# Fitting a helical minibinder to dihydrofolate reductase

The target was dihydrofolate reductase, the enzyme that reduces dihydrofolate to tetrahydrofolate. The site spanned helices and loops, with a hydrophobic patch bordered by positively charged side chains.

Target sequence: MTFSLIVATTLNNVIGKDNQMPWHLPADLAWFRQNTTGKPVIMGRKTFESIGRPLPKRTNIVLSRQLFEHEGVIWKDSFESAVNFVRDFDEIMLIGGGELFKQYLPKADKLYLTQIQTELDGDTFFPQLNWEEWEIEFDEYRKADEQNRYDCRFLILTRK

Starting minibinder, 64 residues: MIEELKELLEKLSKAKDEVYEVLDVLYEKFDEDKAFELDFYFGQKEFGIKNYLEKELEKAEKEQ

Co-folded model of the target and the binder:
Amino acid sequence: MTFSLIVATTLNNVIGKDNQMPWHLPADLAWFRQNTTGKPVIMGRKTFESIGRPLPKRTNIVLSRQLFEHEGVIWKDSFESAVNFVRDFDEIMLIGGGELFKQYLPKADKLYLTQIQTELDGDTFFPQLNWEEWEIEFDEYRKADEQNRYDCRFLILTRK
Amino acid sequence: MIEELKELLEKLSKAKDEVYEVLDVLYEKFDEDKAFELDFYFGQKEFGIKNYLEKELEKAEKEQ
């Protein structure tokens, strides 16, 4: 089983501001959908609240120390219990938020990284990567357009 | 002010339910990729409005 993170960051590692993404990039959302559909997704409670409802066509697990009940969501009170619940899947995806990324990046086998080619102000950050630990398996540069204000570099990294 | 903020939160909740009904039709009968995009960004915007109103309510309750 592969444990993966999926995240979009600015060049200065911002992933959020005021509990929201400080950008509007449909191309990044298409990337997210393409790489998570059919795979279990694990997220913190605040991340689920910002999405608004369960993501379709995938198992949605919310991690919370307190009981969390929502139609279409599997609640778990620990990361280990979440992983055990979906252990039969080939790949599982941690989708946020910042505290979970910081805590579980060291255990990740694979990272789906969108690098947004700008710097923005933010209050939530992705941990600095030690690039020597990672091999680039996919690297696509996408130019900004009418619908996507910033250039994006889409990367898939695997731990060496 | 407190009662008005509570009424706005309830109105937002009802509006959210109606938008989800529309989005469900988009998934079922129209472009599923577009439905996902609209659903996700709607969630982000609704969350922003909800959070702002909840902070104003908390502030108003503390000033009471």

The binder's second helix laid Phe36 and Phe40 across a patch formed by target Met21, Leu29, Phe32, Ile51 and Leu55. Binder Glu32, Asp33 and Asp39, along with Asp24 from the first helix, made salt bridges to the basic border of target Arg33, Arg53 and Lys57.

All structures and binding changes here were computed rather than measured, and reflect how a predictive model judged each variant's interface. Each trial placed replacements in the best binder so far, called the reference.

## Trial 1: Phe47→Asn + Asn51→Gln

With Phe47→Asn + Asn51→Gln, predicted binding was about unchanged from the starting design. On the second helix, Phe47 had rested against target Asn19, Glu49 and Ser50, and the smaller asparagine kept the latter two. Position 51 only grazed the target with either side chain. This edge of the interface apparently did not require an aromatic ring. The starting design remained the reference.

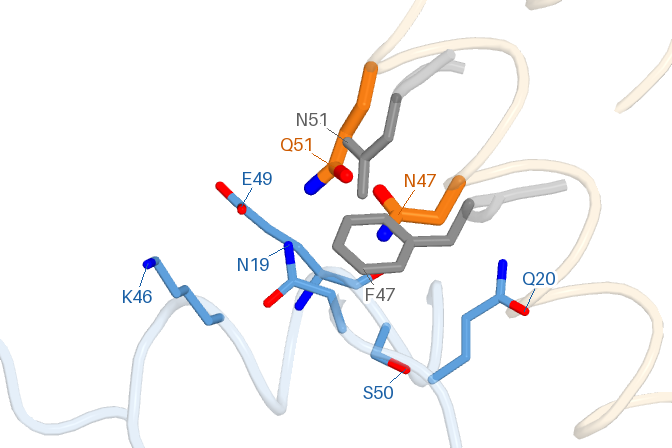
Phe47→Asn + Asn51→Gln near target Asn19, Glu49 and Ser50, with old side chains gray, new ones orange and target residues blue. Only one of the repeated predictions is pictured each time, with dashes for its possible hydrogen bonds; only those that persist from model to model count as bonds in the text.

## Trial 2: Glu32→Phe + Gly43→Tyr

When Glu32→Phe + Gly43→Tyr was introduced, the complex was predicted to be weaker. Glu32 had formed salt bridges with target Arg33 and Lys57, while Gly43 lay just within reach of target Ser50 and Ile51. Neither new ring could be placed reliably. Lost charge pairing and crowding at the former glycine were both plausible causes, and the pair was dropped.

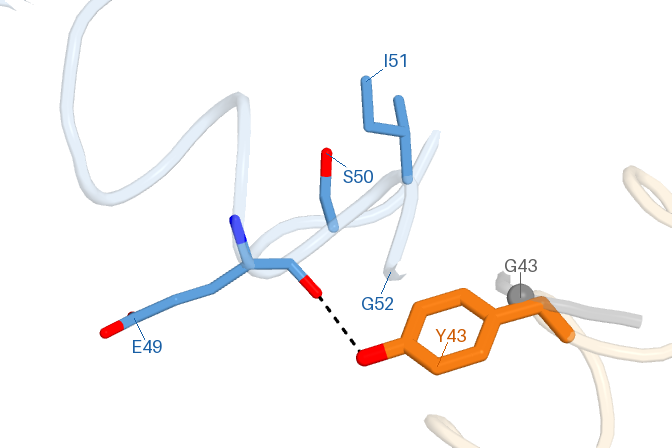
Gly43→Tyr beside target Glu49, Ser50, Ile51 and Gly52.

## Trial 3: Leu23→Trp + Glu37→Met

Introducing Leu23→Trp + Glu37→Met into the reference weakened predicted binding. Leu23, on the first helix, had brushed target Arg53, and Glu37, on the second, had leaned on target Pro26 and Leu29. The variant's modelled arrangement was too uncertain for contacts to explain the loss, and neither replacement was kept.

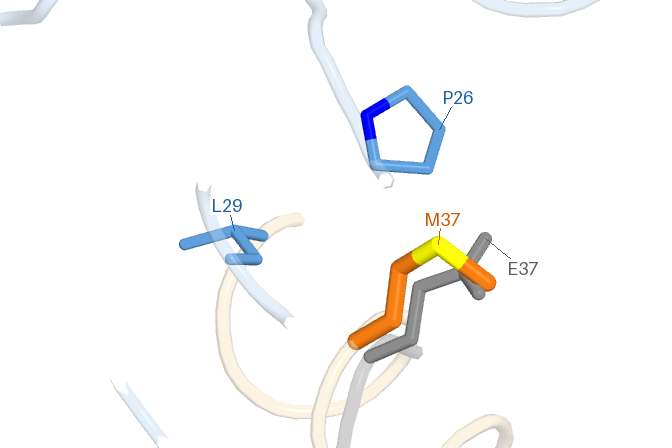
Glu37→Met with target Pro26 and Leu29.

## Trial 4: Tyr20→His + Phe40→Met

The predicted effect of Tyr20→His + Phe40→Met on binding was an improvement over the reference. His20 stayed against target Arg53 but gave up the tyrosine's hydrogen bond to the backbone of target Gly52, which binder Lys16 now engaged instead. Met40 retained target Leu29 and Ile51 and exchanged Met21 for Leu55. Nearby, binder Tyr41 lost its contact with target Leu29 and its hydrogen bond to the Leu25 backbone.

Flexible methionine may have followed the hydrophobic surface better than a rigid ring, though the two replacements could not be credited separately. Both entered the new reference.

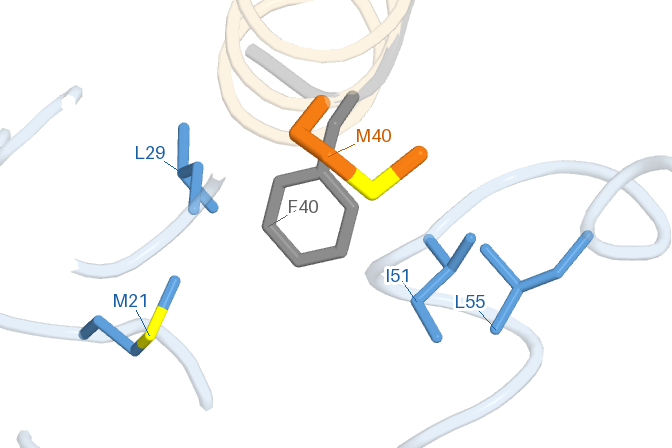
Phe40→Met among target Met21, Leu29, Ile51 and Leu55.

## Trial 5: His20→Gln + Gln44→Leu

His20→Gln + Gln44→Leu, placed in the reference, seemed strongly unfavorable to predicted binding. His20 had lain against target Arg53, and Gln44 had hydrogen bonded through its backbone to target Gln20. Leucine could in principle make the same backbone bond, but no dependable geometry emerged, leaving the large drop unexplained. The reference stood.

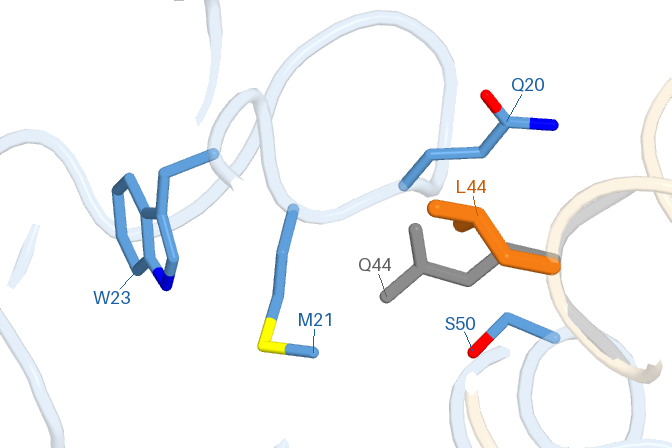
Gln44→Leu near target Gln20, Met21, Trp23 and Ser50.

## Trial 6: Asp24→Glu + Asp33→Tyr

For Asp24→Glu + Asp33→Tyr, the prediction was much weaker binding than the reference. Glu24 preserved the salt bridge to target Arg53. Tyr33 replaced the bridge to target Arg33 with uncharged packing, and binder Glu32 also settled against that arginine. The lost charge or the added bulk at 33 may have hurt, although the longer acid at 24 could have contributed. Both were discarded.

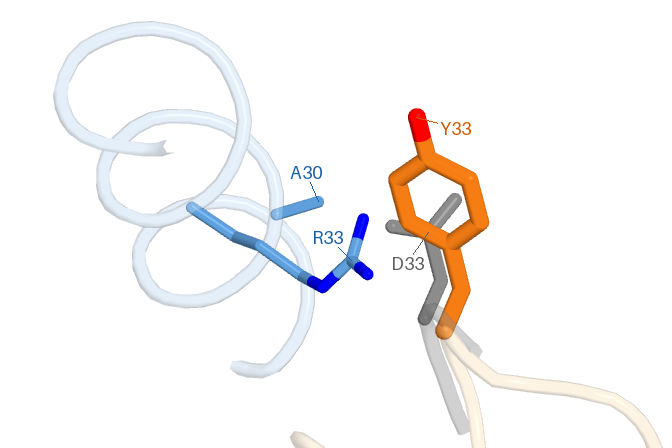
Asp33→Tyr beside target Ala30 and Arg33.

## Trial 7: Asp33→Glu + Gln44→Phe + Lys62→Ala

When Asp33→Glu + Gln44→Phe + Lys62→Ala was introduced, the modelled complex was tighter. Phe44 kept the backbone hydrogen bond to target Gln20, nestled against Met21, Ser50 and Ile51, and made a main-chain hydrogen bond with Ser50. Glu33 lost the salt bridge to target Arg33, and position 62 had no lasting target contact before or after. Binder Tyr41 regained target Leu25 and Leu29, while binder Phe36 and Glu37 lost touch with Leu29.

Covering hydrophobic surface with the new phenyl ring was the likeliest source of the gain, but no variant isolated it. All three replacements were carried forward.

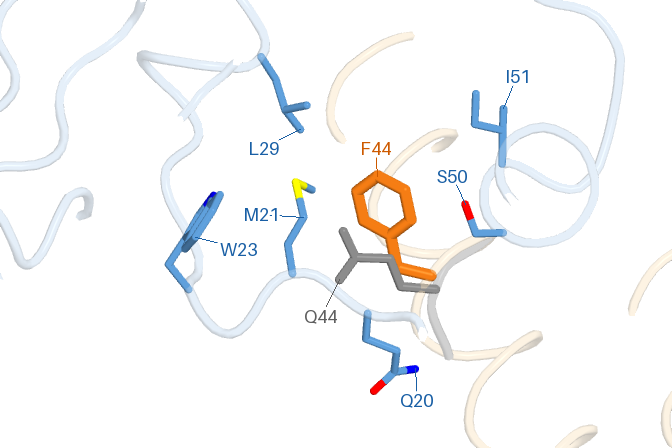
Gln44→Phe among target Gln20, Met21, Ser50 and Ile51.

## Trial 8: Tyr41→Ser + Asn51→Met

Putting Tyr41→Ser + Asn51→Met into the reference improved predicted binding. Tyr41 had contacted target His24, Pro26 and Leu29 and hydrogen bonded to the Leu25 backbone, whereas serine only skimmed His24 and Leu29. Met51, like the asparagine, hardly reached target Asn19. Binder Glu33 gained packing against target Ala30.

These contacts did not readily explain the improvement. Perhaps removing a bulky ring let the helix sit more comfortably. This variant became the reference.

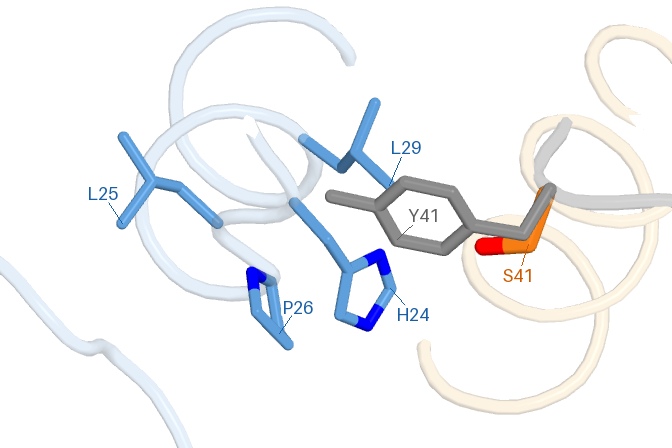
Tyr41→Ser facing target His24, Leu25, Pro26 and Leu29.

## Trial 9: Met40→Ile + Phe44→Tyr

Judged against the reference, the effect of Met40→Ile + Phe44→Tyr was a reduction in computed binding. Ile40 held target Leu29 but no longer reached Ile51 or Leu55. Tyr44 kept the backbone hydrogen bonds, yet traded packing against target Ile51 for Gln20. Binder Glu37 recovered target Leu29. A shorter, branched side chain and a more polar ring probably covered the hydrophobic patch less well, and neither was retained.

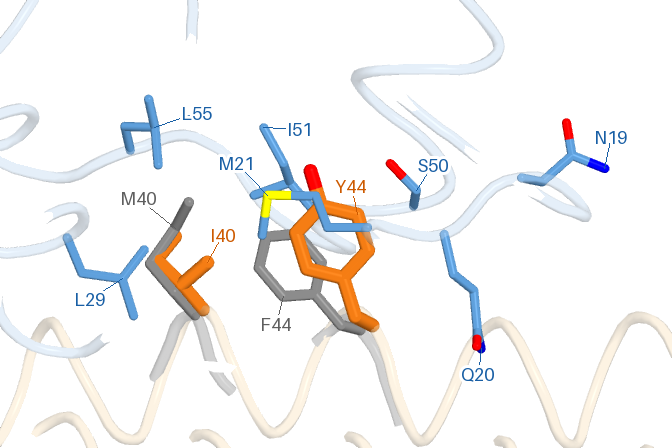
Met40→Ile + Phe44→Tyr with target Gln20, Met21, Leu29, Ile51 and Leu55.

## Trial 10: Glu33→Asp + Phe36→Asp + Phe47→Tyr

In the reference, Glu33→Asp + Phe36→Asp + Phe47→Tyr appeared highly unfavorable to modelled binding. Both aspartates formed salt bridges with target Arg33, and Asp36 also paired with Arg58, but the phenylalanine's contacts with target Phe32 and Leu55 disappeared. Tyr47 kept its predecessor's neighbors. Binder Met40 shifted from target Ile51 to Phe32, and Phe44 lost its hydrogen bond to target Gln20.

The added salt bridges likely could not repay the cost of putting a charge where a ring had covered nonpolar surface. The reference was unchanged.

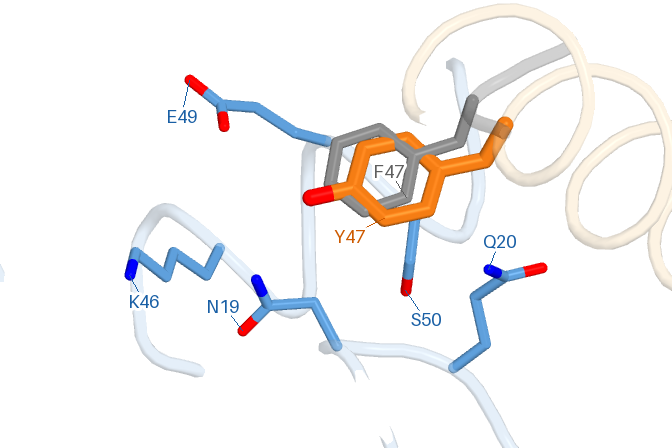
Phe47→Tyr near target Asn19, Glu49 and Ser50.

## Trial 11: His20→Phe + Asp39→Tyr + Phe47→His

With His20→Phe + Asp39→Tyr + Phe47→His, predicted binding fell below that of the reference. Phe20 still lay against target Arg53. Tyr39 exchanged the Arg53 salt bridge for packing against target Arg53 and Pro56 and a hydrogen bond to the Pro54 backbone. His47 left target Asn19 and bonded to the Glu49 backbone. Elsewhere, binder Tyr27 reached target Lys57, and Phe44 lost its main-chain bond with target Ser50. The lost charge pair may have outweighed the new contacts, and the set was dropped.

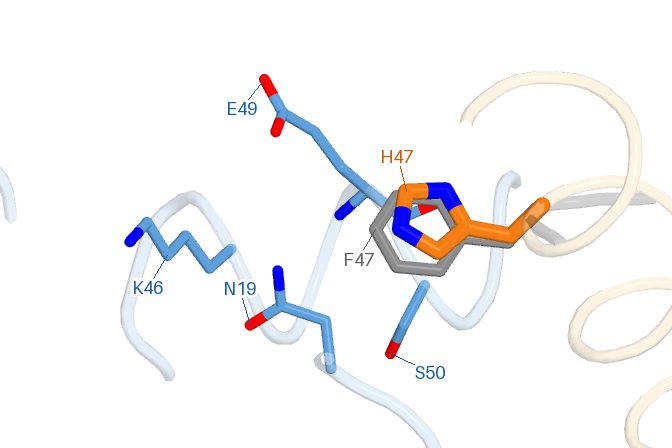
Phe47→His beside target Asn19, Lys46, Glu49 and Ser50.

## Trial 12: His20→Arg + Asp39→Thr

Once His20→Arg + Asp39→Thr was introduced, the complex was predicted to be far weaker. Both new residues touched target Arg53, but Arg20 brought a positive charge close to it just as Thr39 removed a negative partner. Binder Lys16 and Phe44 lost their hydrogen bonds to target Gly52 and Gln20, respectively, and Met40 lost target Leu55. Poorer electrostatics around Arg53 offered a reasonable explanation. Neither replacement was kept.

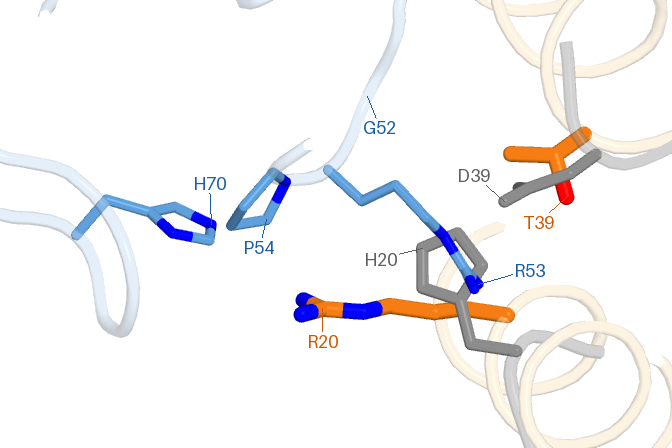
His20→Arg + Asp39→Thr around target Gly52, Arg53 and Pro54.

## Trial 13: His20→Trp + Phe44→Tyr

Adding His20→Trp + Phe44→Tyr to the reference greatly weakened expected binding. Trp20 extended over target Gly52 as well as Arg53, and binder Lys16 lost its hold on Gly52, possibly displaced by the large indole. Tyr44 again failed to contact target Ile51, and this time also lacked the main-chain bond with Ser50. Either change could have been costly, and the reference stayed.

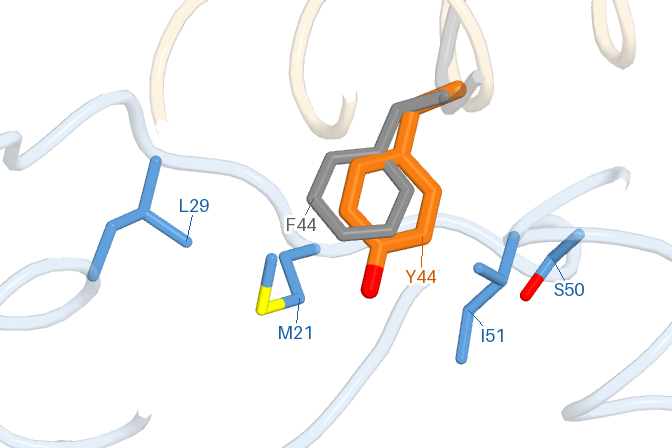
Phe44→Tyr among target Met21, Leu29, Ser50 and Ile51.

## Trial 14: Phe44→Thr + Gly48→Thr

The computed effect of Phe44→Thr + Gly48→Thr was a large reduction in binding relative to the reference. Thr44 merely grazed target Gln20 and Ser50, without the phenylalanine's backbone bonds or its contacts with Met21 and Ile51. Thr48 hydrogen bonded to target Gln20, which glycine had scarcely reached, and binder Phe47 also met that residue. These peripheral gains apparently could not substitute for the ring's hydrophobic packing. The pair was set aside.

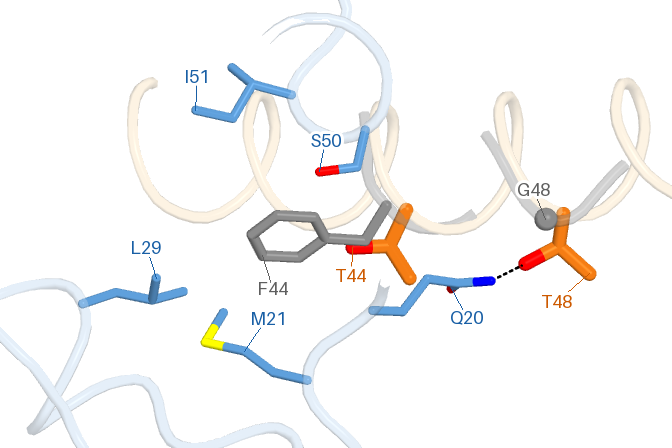
Phe44→Thr + Gly48→Thr near target Gln20, Met21, Ser50 and Ile51.

## Trial 15: His20→Glu + Glu32→Tyr + Phe44→His

His20→Glu + Glu32→Tyr + Phe44→His seemed very unfavorable to predicted binding when placed in the reference. Glu20 touched target Arg53 without forming a salt bridge. Tyr32 lay across target Arg33, Pro56 and Lys57 but gave up the glutamate's bridges, while binder Glu33 left target Ala30 to pair with Arg33. His44 lost target Ile51 and the main-chain bond with Ser50. The losses at 32 and 44 may have compounded each other, and nothing was carried forward.

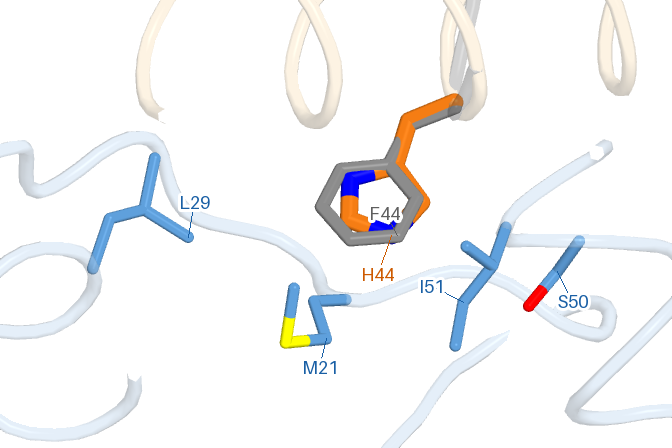
Phe44→His with target Met21, Leu29, Ser50 and Ile51.

## Trial 16: Phe47→Tyr + Gly48→Gln

For Phe47→Tyr + Gly48→Gln, predicted binding roughly matched the reference. Tyr47 kept target Glu49 and Ser50 but released Asn19. Gln48 added packing and a hydrogen bond to target Gln20, while binder Phe44 lost its own bond to that residue, so gains and losses may have cancelled. The tolerance of Tyr47 here also pointed toward Asp36 as the main liability in trial 10. The reference was retained.

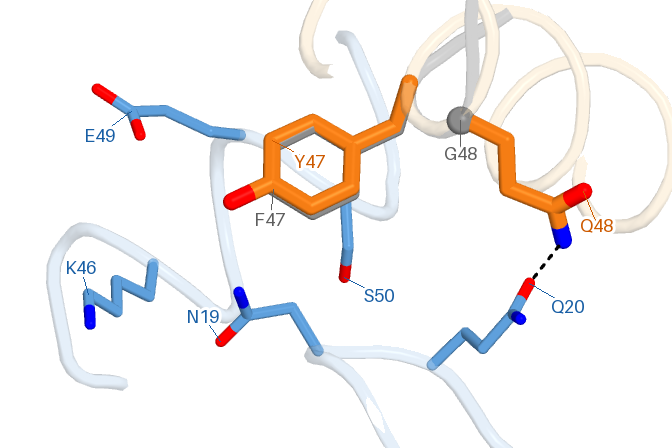
Phe47→Tyr + Gly48→Gln beside target Asn19, Gln20, Glu49 and Ser50.

## Trial 17: His20→Gln + Asp39→Thr + Gly43→Gln

When His20→Gln + Asp39→Thr + Gly43→Gln was introduced, the modelled complex was much weaker. Gln20 and Thr39 made only glancing contact with target Arg53, removing both the histidine packing and the aspartate's salt bridge. Gln43 packed against target Ile51, but binder Lys16 lost target Gly52 and Glu33 lost target Ala30. A looser grip on Arg53 probably contributed, and the variant was discarded.

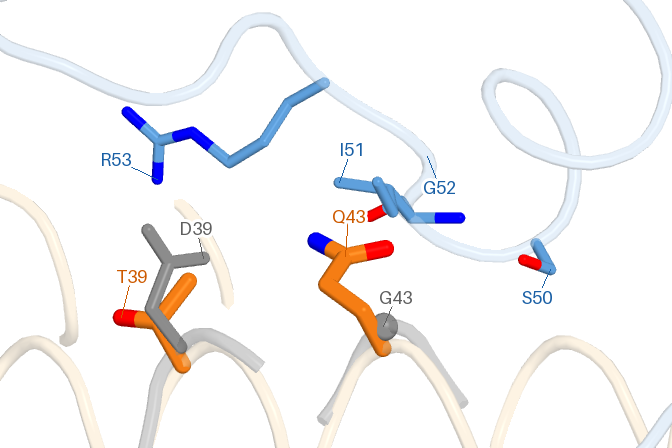
Asp39→Thr + Gly43→Gln along target Ser50, Ile51, Gly52 and Arg53.

## The resulting design and what the target favored

The best design was the one from trial 8, carrying Tyr20→His + Asp33→Glu + Phe40→Met + Tyr41→Ser + Gln44→Phe + Asn51→Met + Lys62→Ala. Its predicted binding was far better than that of the starting design, and its interface was modelled with confidence.

Final sequence: MIEELKELLEKLSKAKDEVHEVLDVLYEKFDEEKAFELDMSFGFKEFGIKMYLEKELEKAEAEQ

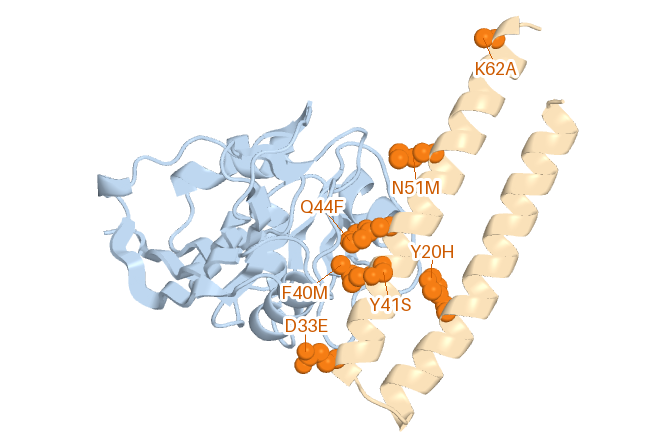
The final complex, with the target pale blue, the binder pale orange and side chains that differ from the start as orange spheres.

Since replacements always came in groups, preferences at single positions remain inferences. The predictions favored a hydrophobic stripe along the binder's second helix: Phe36 against target Phe32 and Leu55, flexible Met40 across Leu29, Ile51 and Leu55, and Phe44 against Met21 and Ile51. Variants with an acid at 36, isoleucine at 40, or tyrosine, histidine, threonine or leucine at 44 all fared worse.

Around that stripe, they favored acids facing the target's basic residues, with binder Asp24 and Asp39 on Arg53 and Glu32 on Arg33 and Lys57. A compact histidine at binder position 20 covered target Arg53 and appeared to leave room for Lys16 to reach target Gly52. Binder position 41 could be small, and 47, 48 and 51 accepted some variety. The predictions argued against removing the acids at 32 or 39, placing positive charge or a very large ring at 20, and trading central hydrophobic packing for extra polar contacts.